# Fitting an antibody to a conserved Sulfolobus protein

How can an antibody grip a surface where hydrophobic side chains lie among amides, acids and bases? Covering the oily groups is favorable, but each polar group buried with them needs a partner to replace water. This site on the Conserved Prokaryal protein from Sulfolobus acidocaldarius poses that problem across strands, loops and neighboring helices.

Target: MAQLEAKEIEILRLLSTLYKQLHKEATRELGNELLPLDVGILNAISKGVNSPVKLAHTFGVSKSAITYAVDRLERRGYVLRVRSERDRRAITLQITDQGKQLLKRIEELYVTLVRRKLSVLSEEELNTLLSISTKLVERNKLTPVED

Starting antibody Fv: VH: QVQLVQSGAEVKKPGASVKVSCKASGYTFTDDYMSWVRQAPGQGLEWMGVINYNGATIYAQKLQGRVTMTTDTSTSTAYMELRSLRSDDTAVYYCARWEGDGLDVWGQGTTVTVSS VL: DIQMTQSPSSLSASVGDRVTITCRASEDISDFLSWYQQKPGKAPKLLIYAGSSLATGVPSRFSGSGSGTDFTLTISSLQPEDFATYYCQQAYNGYTFGQGTKLEIK

A model of the two together, with the target as the first chain:
């Protein structure tokens, strides 16, 4: 059984840590009790993915996880339901004006947080990071298998 | 008996604002959404927006920036304010209850006339 | 925005006729469609919700059918009191109305 290189394990751990830090900082700045999944669902609703069945498929989560997230979004006034779950009918979700304003604020916040996180890098380091990241994304999705 | 009673007719000049009230009775005001719909003379129905009891709104894109919808749960009353009025805002303005499946109860309508 | 197109814009028919009005959505709206009747000088009245469900107190001669993009309101035997304008409304994303269909008695 091949063992991963210590460097590769450390890189994975560091990337995961950065990702978690960005999400935690974004959540704290919002000053609400929304989870990262809730923000993702709200964004998907704003782009037309507005049924619980489609959301469960899109995010790879159970219907009950979507229901809990939608309940949180609705209580905060970010989403409206069309048709009650009491009637056991299919429902559709619509983003409110308040929900759109939240997504806009989140986008602005992410730009600020990313700039701050990356500000410790020189321009050269930033360009190198972009190059390496692009290589990783492009090469891993289309690597052909030799005959 | 579920009922929506609207405020009376209004005559306004261009550039003014109008605020129409809609008093609900006969149901739990916080259970349903309130929608606003207008109809210009001889024209079809135009949806303006919807509000829930928490004050969350969806406004029709055409009216974004000119309309404000509010509620007062202590009086079971919804309000719609339209600002910067123009002659093409002349219409009958309806409130209607969205009961999850449709607009099942409508107010009597409020005629707003905008003329110079 | 989801656009709702009704056909025909106006229609003349006799008492006892079967009348069909159609509504087409610019995209799939599942069954999030309702039908309304409006008589001159009156507020609209809900007839059909969820594409095909009859609202309380609406005569059984009214029926709705369809799903997705194409919807139909049918009046099986037209009565004098059915002279009105009919509107569809989607509630899948936004709440847009069709332009209306005026039903006149011949």
């Amino acid at each position: 059984m091949a063992q991963l290189e210590a460097k590769e394990i450390e890189i994975l751990r560091l990337l995961s840590t950065l990702y978690k830090q960005l999400h935690k900082e974004a959540t704290r700045e919002l000053g609400n009790e929304l989870l990262p999944l809730d923000v993702g669902i709200l964004n998907a609703i704003s782009k037309g993915v507005n049924s619980p069945v489609k959301l469960a498929h899109t995010f790879g989560v159970s219907k009950s996880a979507i229901t809990y997230a939608v309940d949180r979004l609705e209580r905060r006034g970010y989403v409206l339901r069309v048709r009650s779950e009491r009637d056991r009918r299919a429902i559709t979700l619509q983003i409110t004006d308040q929900g759109k304003q939240l997504l806009k604020r989140i986008e602005e916040l992410y730009v600020t947080l990313v700039r701050r996180k990356l500000s410790v890098l020189s321009e050269e380091e930033l360009n190198t990071l972009l190059s390496i990241s692009t290589k990783l994304v492009e090469r891993n999705k289309l690597t052909p298998v030799e005959d | 008996q579920v009922q929506l009673v609207q405020s009376g007719a209004e005559v306004k000049k261009p550039g003014a604002s109008v605020k129409v009230s809609c008093k609900a009775s006969g149901y739990t005001f916080t259970d349903d959404y309130m929608s606003w719909v207008r109809q210009a003379p001889g024209q079809g129905l135009e949806w303006m927006g919807v509000i829930n009891y928490n004050g969350a709104t969806i406004y029709a894109q055409k009216l974004q920036g000119r309309v404000t919808m509010t509620t007062d749960t202590s009086t079971s009353t919804a309000y719609m304010e339209l600002r910067s009025l123009r002659s093409d805002d002349t219409a009958v303005y309806y409130c209607a209850r969205w009961e999850g499946d449709g607009l099942d109860v409508w107010g009597q309508g409020t005629t707003v006339t905008v003329s110079s | 925005d989801i656009q709702m197109t009704q056909s025909p814009s106006s229609l003349s028919a006799s008492v006892g006729d079967r009348v069909t009005i159609t509504c087409r959505a610019s995209e799939d709206i599942s069954d999030f469609l309702s039908w309304y009747q409006q008589k001159p000088g009156k507020a609209p009245k809900l007839l059909i919700y969820a594409g095909s469900s009859l609202a309380t107190g609406v005569p059984s001669r009214f029926s709705g059918s369809g799903s997705g993009t194409d919807f139909t309101l049918t009046i099986s035997s037209l009565q004098p009191e059915d002279f009105a304008t009919y509107y569809c409304q989607q509630a899948y994303n936004g709440y847009t109305f069709g332009q209306g269909t005026k039903l006149e008695i011949k």

All structures and outcomes here are computed predictions, and real binding may differ. Numbering is sequential along each chain and follows no antibody scheme. Each variant is made from, and compared with, the working design, meaning the best so far.

## The heavy-chain and light-chain loops

How does heavy-chain Thr57Met + light-chain Asp31Trp + Tyr92Asn + Tyr95Leu alter the interaction with the target?

Prediction: The interaction is greatly diminished, and the starting design stays. Heavy-chain Thr57 hydrogen-bonds to target Asp97 and Gln98, light-chain Tyr92 bonds to target Asn50, Lys54 and Thr92, and light-chain Tyr95 rests against target Gln94. Light-chain Asp31 has no steady partner. The variant cannot be placed reliably, so no single edit can be blamed.

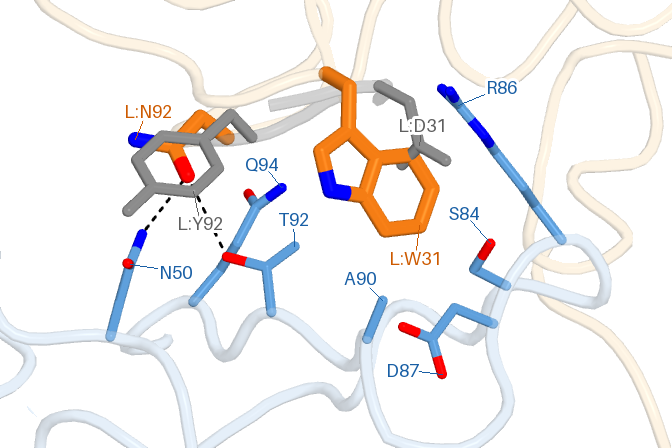
Light-chain Tyr92Asn + Asp31Trp, with old side chains gray, new ones orange, and target residues including Asn50, Arg86 and Thr92 blue. Throughout, dashed lines are the polar contacts of just the one model drawn; the text follows the consensus of the predictions, so the two can differ.

Does heavy-chain Asp104Val make the association less stable?

Prediction: No, it becomes more stable, and the edit enters the working design. Neither side chain at this CDR-H3 position steadily touches the target, although heavy-chain Asp101 now meets target Ser84. The benefit may come indirectly from the loop's shape or reduced negative charge.

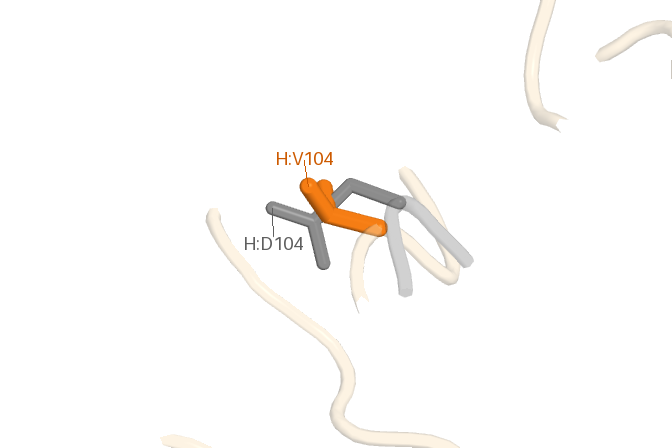
Heavy-chain Asp104Val, with no target residue near enough to draw.

How would heavy-chain Thr57His + light-chain Tyr95Trp change engagement with the target?

Prediction: Engagement strengthens, and both edits carry forward. In CDR-H2, histidine keeps threonine's hydrogen bonds to target Asp97 and Gln98 while adding close packing against them. Heavy-chain Gly55 gains a backbone bond to target Gln98. In CDR-L3, tryptophan covers target Val82 and Gln94, as tyrosine does. The added ring surface may outweigh losses elsewhere, including light-chain Asp31's salt bridge to target Arg86, but the edits' contributions cannot be separated.

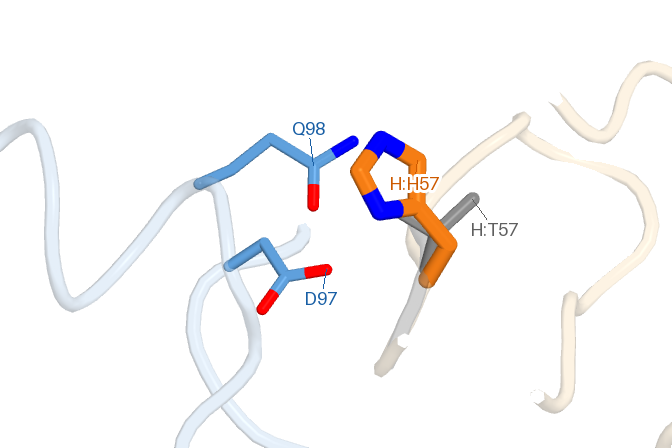
Heavy-chain Thr57His beside target Asp97 and Gln98.

What does heavy-chain His57Met + Tyr59Trp + light-chain Asp31His + Phe32Arg do to the interaction?

Prediction: It is sharply diminished, and the edits are dropped. Methionine retains only the backbone bond to target Asp97, which tryptophan merely grazes. In CDR-L1, histidine keeps a bond to target Ser84, while arginine trades phenylalanine's broad packing, including against target Val82 and Ile91, for mostly polar contacts. Lost hydrophobic cover and lost CDR-H2 bonds could both matter.

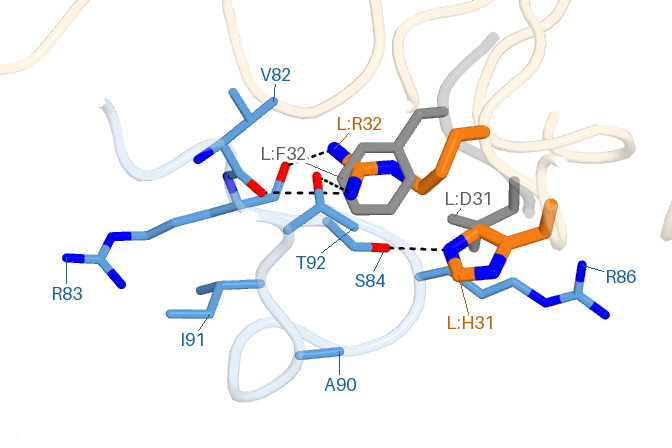
Light-chain Phe32Arg + Asp31His near target Val82, Ser84, Arg86 and Ile91.

## CDR-H3 and the surrounding loops

Does heavy-chain Gly100Asp + Asp101Glu destabilize the association?

Prediction: No, stability is about the same, and the working design stands. Heavy-chain Asp101 sits near the like-charged target Glu85, whereas the longer glutamate forms a salt bridge with target Arg86. The new Asp100 only brushes the target. Light-chain Trp95 loses its packing against target Gln94, perhaps offsetting the bridge.

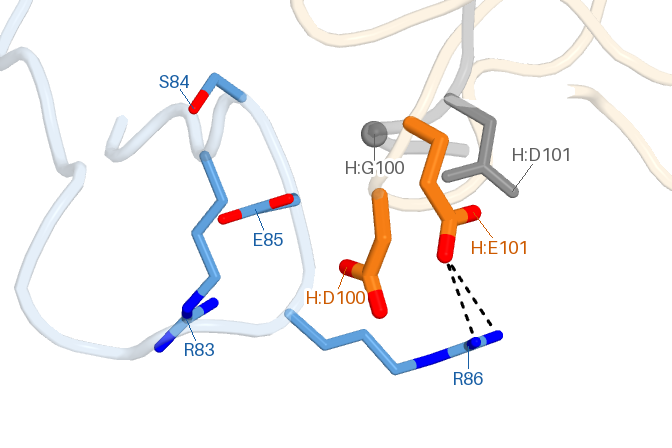
Heavy-chain Gly100Asp + Asp101Glu by target Arg83, Glu85 and Arg86.

How would heavy-chain His57Thr + Gly102Asp + Val104Asp + light-chain Trp95Tyr affect engagement?

Prediction: Engagement weakens, so nothing carries forward. This amounts to the starting design with an extra acid in CDR-H3. Histidine's packing against target Asp97 and Gln98 disappears, and heavy-chain Asp102 and Glu99 lie near target Glu85. Repulsion may compound the cost of undoing the earlier edits.

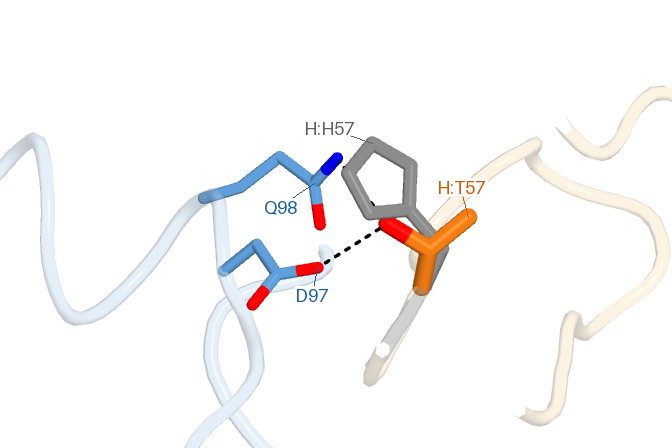
Heavy-chain His57Thr next to target Asp97 and Gln98.

How does heavy-chain Gly55Ser + Gly100Ser + light-chain Asp31Leu + Gly94Tyr alter the interaction?

Prediction: It is essentially unaltered, and the edits are not kept. Heavy-chain Ser55 and light-chain Tyr94 preserve the glycines' backbone bonds, and the tyrosine adds a bond to target Lys100. Heavy-chain Ser100 makes only glancing contact. Leucine exchanges a bond to target Ser84 for packing against target Ala90, and light-chain Tyr92 loses its bond to target Asn50. Gains and losses appear to balance.

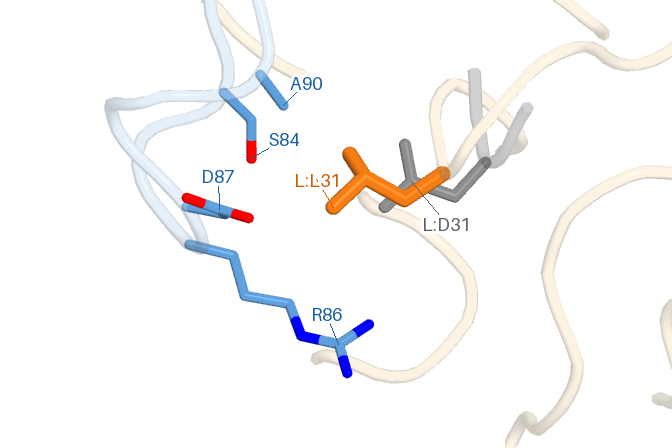
Light-chain Asp31Leu among target Ser84, Arg86, Asp87 and Ala90.

Does heavy-chain Gly102Asp make the association less stable?

Prediction: Yes, far less stable, and glycine stays. Neither residue has a steady target partner, yet light-chain Tyr92 loses its backbone bond to target Thr92. The contacts explain little of so large a loss. Glycine may permit a loop shape that aspartate disfavors, or the extra charge may be unwelcome.

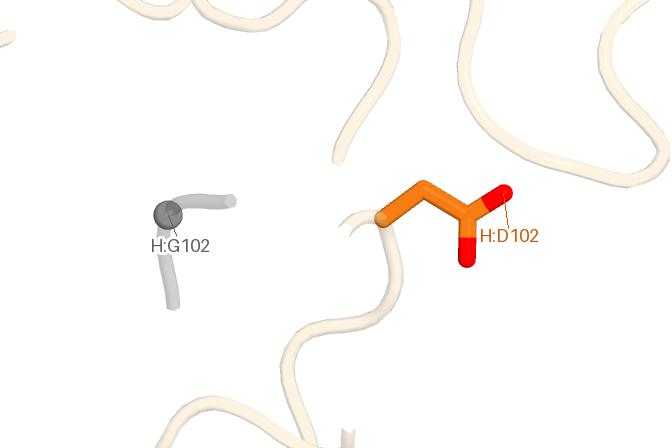
Heavy-chain Gly102Asp, with the old binder laid onto the new pose and no target residue close enough to draw.

## CDR-H2, CDR-L3 and their neighbors

How would heavy-chain Ile58Pro + light-chain Tyr49Val + Ala91Glu + Asn93Asp change engagement?

Prediction: Engagement weakens greatly, and the variant is set aside. Heavy-chain Ile58 nestles among target Leu80, Gln94, Ile95 and Thr96. Light-chain Tyr49 leans on target Glu85, while light-chain Ala91 bonds through its backbone to target Gln94, which light-chain Asn93 skims. No trustworthy arrangement emerges for the variant. Proline could distort the hydrogen-bonded CDR-H2 backbone, but any of the edits may contribute.

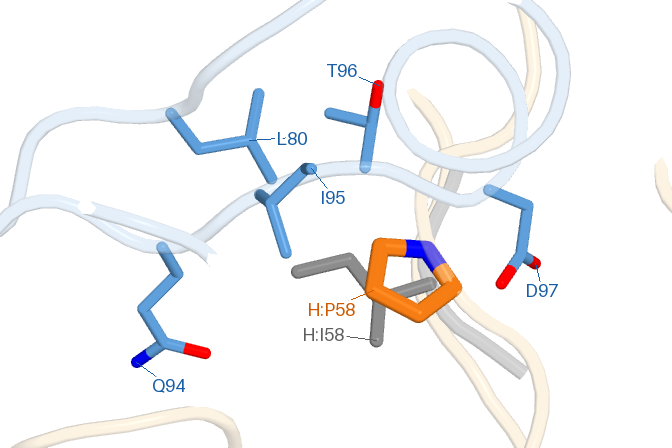
Heavy-chain Ile58Pro, laid onto the earlier design's pose, near target Leu80, Gln94, Ile95 and Thr96.

What does heavy-chain Tyr59Arg do to the interaction?

Prediction: It leaves the interaction much the same, and tyrosine remains. Arginine replaces a backbone bond to target Asp97 with packing and a salt bridge. Heavy-chain His57 and Gln64 lose side-chain bonds to that same aspartate, suggesting that arginine simply displaces existing partners.

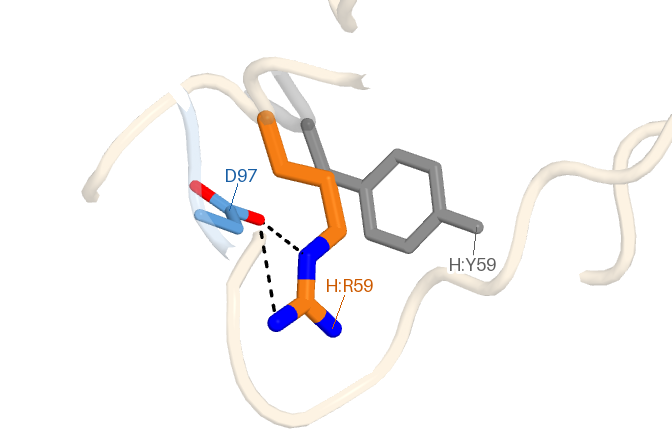
Heavy-chain Tyr59Arg beside target Asp97.

Does light-chain Tyr92Phe + Asn93Asp destabilize the association?

Prediction: No, stability is similar, and the working design is unchanged. Phenylalanine lacks the hydroxyl's bond to target Asn50, but keeps the packing against target Asn50 and Thr92 along with the backbone bonds. Aspartate, like asparagine, hardly reaches target Gln94, and light-chain Trp95 loses its packing there. The tyrosine hydroxyl appears dispensable.

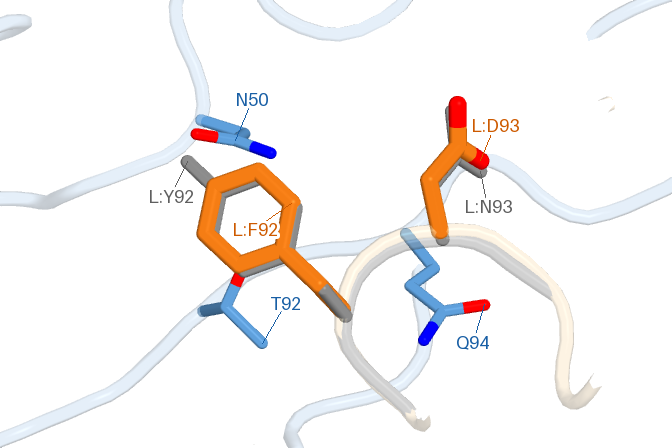
Light-chain Tyr92Phe + Asn93Asp with target Asn50, Thr92 and Gln94.

How would heavy-chain His57Thr + light-chain Asp31Gly + Asn93Asp + Trp95Tyr affect engagement?

Prediction: Engagement is much weaker, and the edits are discarded. Threonine keeps the bonds to target Asp97 and Gln98 without histidine's packing, and tyrosine only skims target Val82 and Gln94. Glycine gives up a bond to target Ser84, while light-chain position 93 stays peripheral. A looser fit across both chains is a plausible cause.

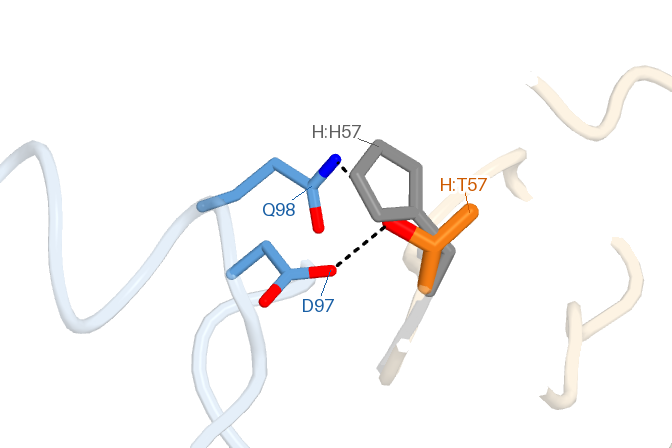
Heavy-chain His57Thr alongside target Asp97 and Gln98.

How does heavy-chain Tyr33Gln + Ala56Asn + His57Thr + light-chain Tyr92Lys alter the interaction?

Prediction: It is severely diminished, and the working design holds. In CDR-H1, Tyr33 covers target Leu80 and bonds to the backbone of target Arg81, while heavy-chain Ala56 fits against target Gly77. The edits replace these side chains and the interface rings of heavy-chain His57 and light-chain Tyr92. Lost packing may be responsible, but the variant's placement is too uncertain to tell.

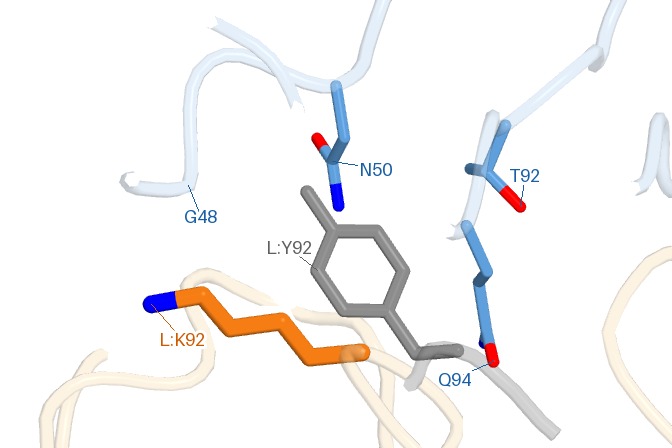
Light-chain Tyr92Lys near target Gly48, Asn50, Thr92 and Gln94.

## The target from Val82 to Arg86

Does heavy-chain Trp98Ile + Glu99Asp + Asp101Thr + light-chain Tyr49His make the association less stable?

Prediction: No, it becomes more stable, and all four edits join the working design. Threonine replaces an acid near target Glu85, resting against that residue and bonding to it through backbone and side chain. The framework histidine keeps tyrosine's packing there and adds a hydrogen bond. Heavy-chain positions 98 and 99 have little target contact before or after, and light-chain Asp31 regains its salt bridge to target Arg86. Exchanging repulsion for hydrogen bonds probably helps, though no edit is tested alone.

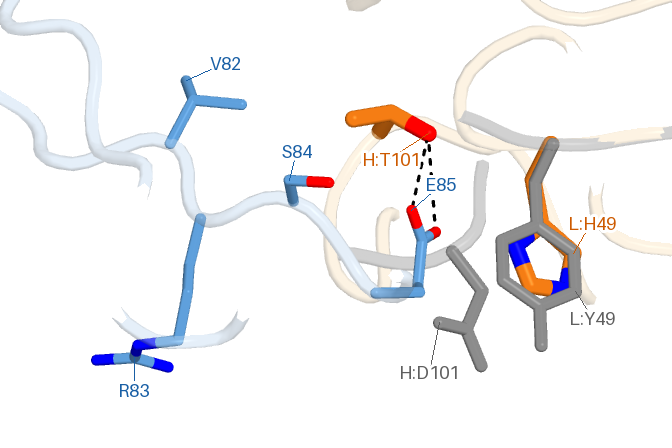
Heavy-chain Asp101Thr + light-chain Tyr49His near target Val82 through Glu85, with the old binder laid onto the new pose.

How would heavy-chain Tyr59Arg + Thr101His + light-chain Asp31Glu + Ala50Tyr change engagement?

Prediction: Engagement is roughly unchanged, and the edits are not adopted. Histidine trades threonine's contacts with target Glu85 for a backbone bond to target Arg83, and glutamate loses the bridge to target Arg86. In apparent compensation, arginine pairs with target Asp97, and the CDR-L2 tyrosine covers target Ser84 and Ala90 where alanine makes only faint contact with the loop.

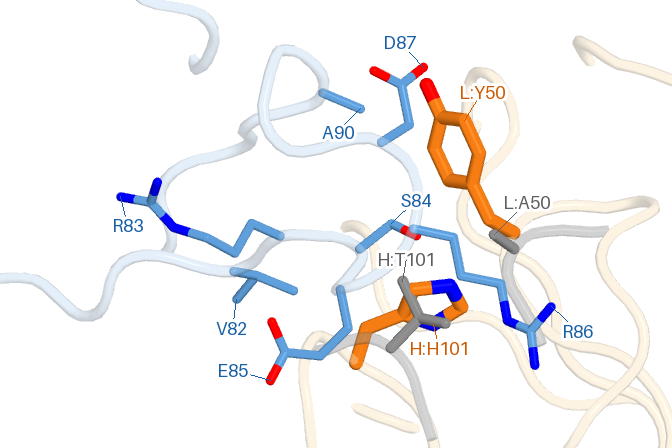
Heavy-chain Thr101His + light-chain Ala50Tyr around target Arg83, Ser84, Glu85 and Ala90.

What does light-chain Trp95Leu do to the interaction?

Prediction: It is greatly diminished, so tryptophan stays. The smaller leucine loses contact with target Val82 and Gln94. Heavy-chain Thr101 also lets go of target Glu85, which now lies near the like-charged heavy-chain Asp99. A new bond from heavy-chain Tyr33 to target Glu74 does not compensate. The large ring may both fill space and help position CDR-H3.

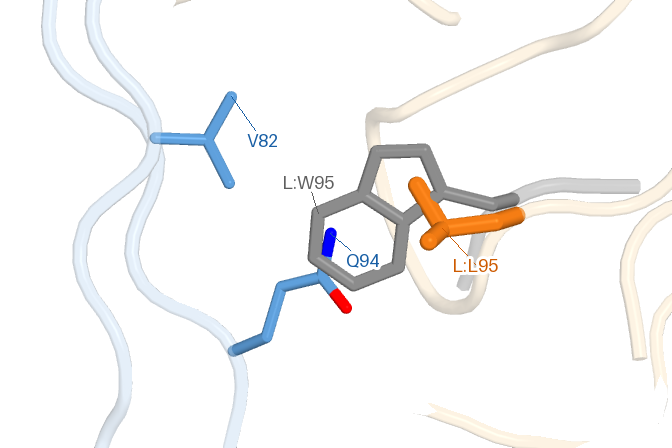
Light-chain Trp95Leu beside target Val82 and Gln94.

## The whole interface

The best design overall carries heavy-chain Thr57His + Trp98Ile + Glu99Asp + Asp101Thr + Asp104Val and light-chain Tyr49His + Tyr95Trp. It is predicted to engage far better than the start, with a confidently modelled interface.

Final sequence: VH: QVQLVQSGAEVKKPGASVKVSCKASGYTFTDDYMSWVRQAPGQGLEWMGVINYNGAHIYAQKLQGRVTMTTDTSTSTAYMELRSLRSDDTAVYYCARIDGTGLVVWGQGTTVTVSS VL: DIQMTQSPSSLSASVGDRVTITCRASEDISDFLSWYQQKPGKAPKLLIHAGSSLATGVPSRFSGSGSGTDFTLTISSLQPEDFATYYCQQAYNGWTFGQGTKLEIK

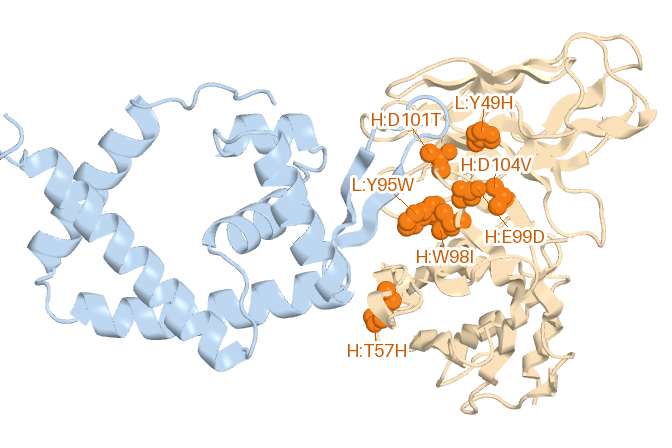
The final complex, with the target pale blue, the binder pale orange, and side chains that differ from the start as orange spheres.

What does this target want from a binder?

The predictions favor aromatic and hydrophobic cover over its strands: heavy-chain Tyr33 and Ile58 around target Leu80, light-chain Phe32 and Trp95 around target Val82, and tyrosine or phenylalanine at light-chain position 92. Of these, only Trp95 is tested alone.

They also favor hydrogen-bond donors facing the target's acids: heavy-chain His57 at target Asp97, and heavy-chain Thr101 and light-chain His49 at target Glu85. Backbone bonds from CDR-H2 and CDR-L3 run alongside these contacts. Within CDR-H3, glycine at 102 and valine at 104 each fare better than aspartate, despite making no steady contact.

The predictions argue against aspartate at those positions, leucine at light-chain position 95 and, less certainly, proline at heavy-chain position 58 or removal of the other rings covering the strands. An added salt bridge brings no expected gain here when existing contacts are lost with it.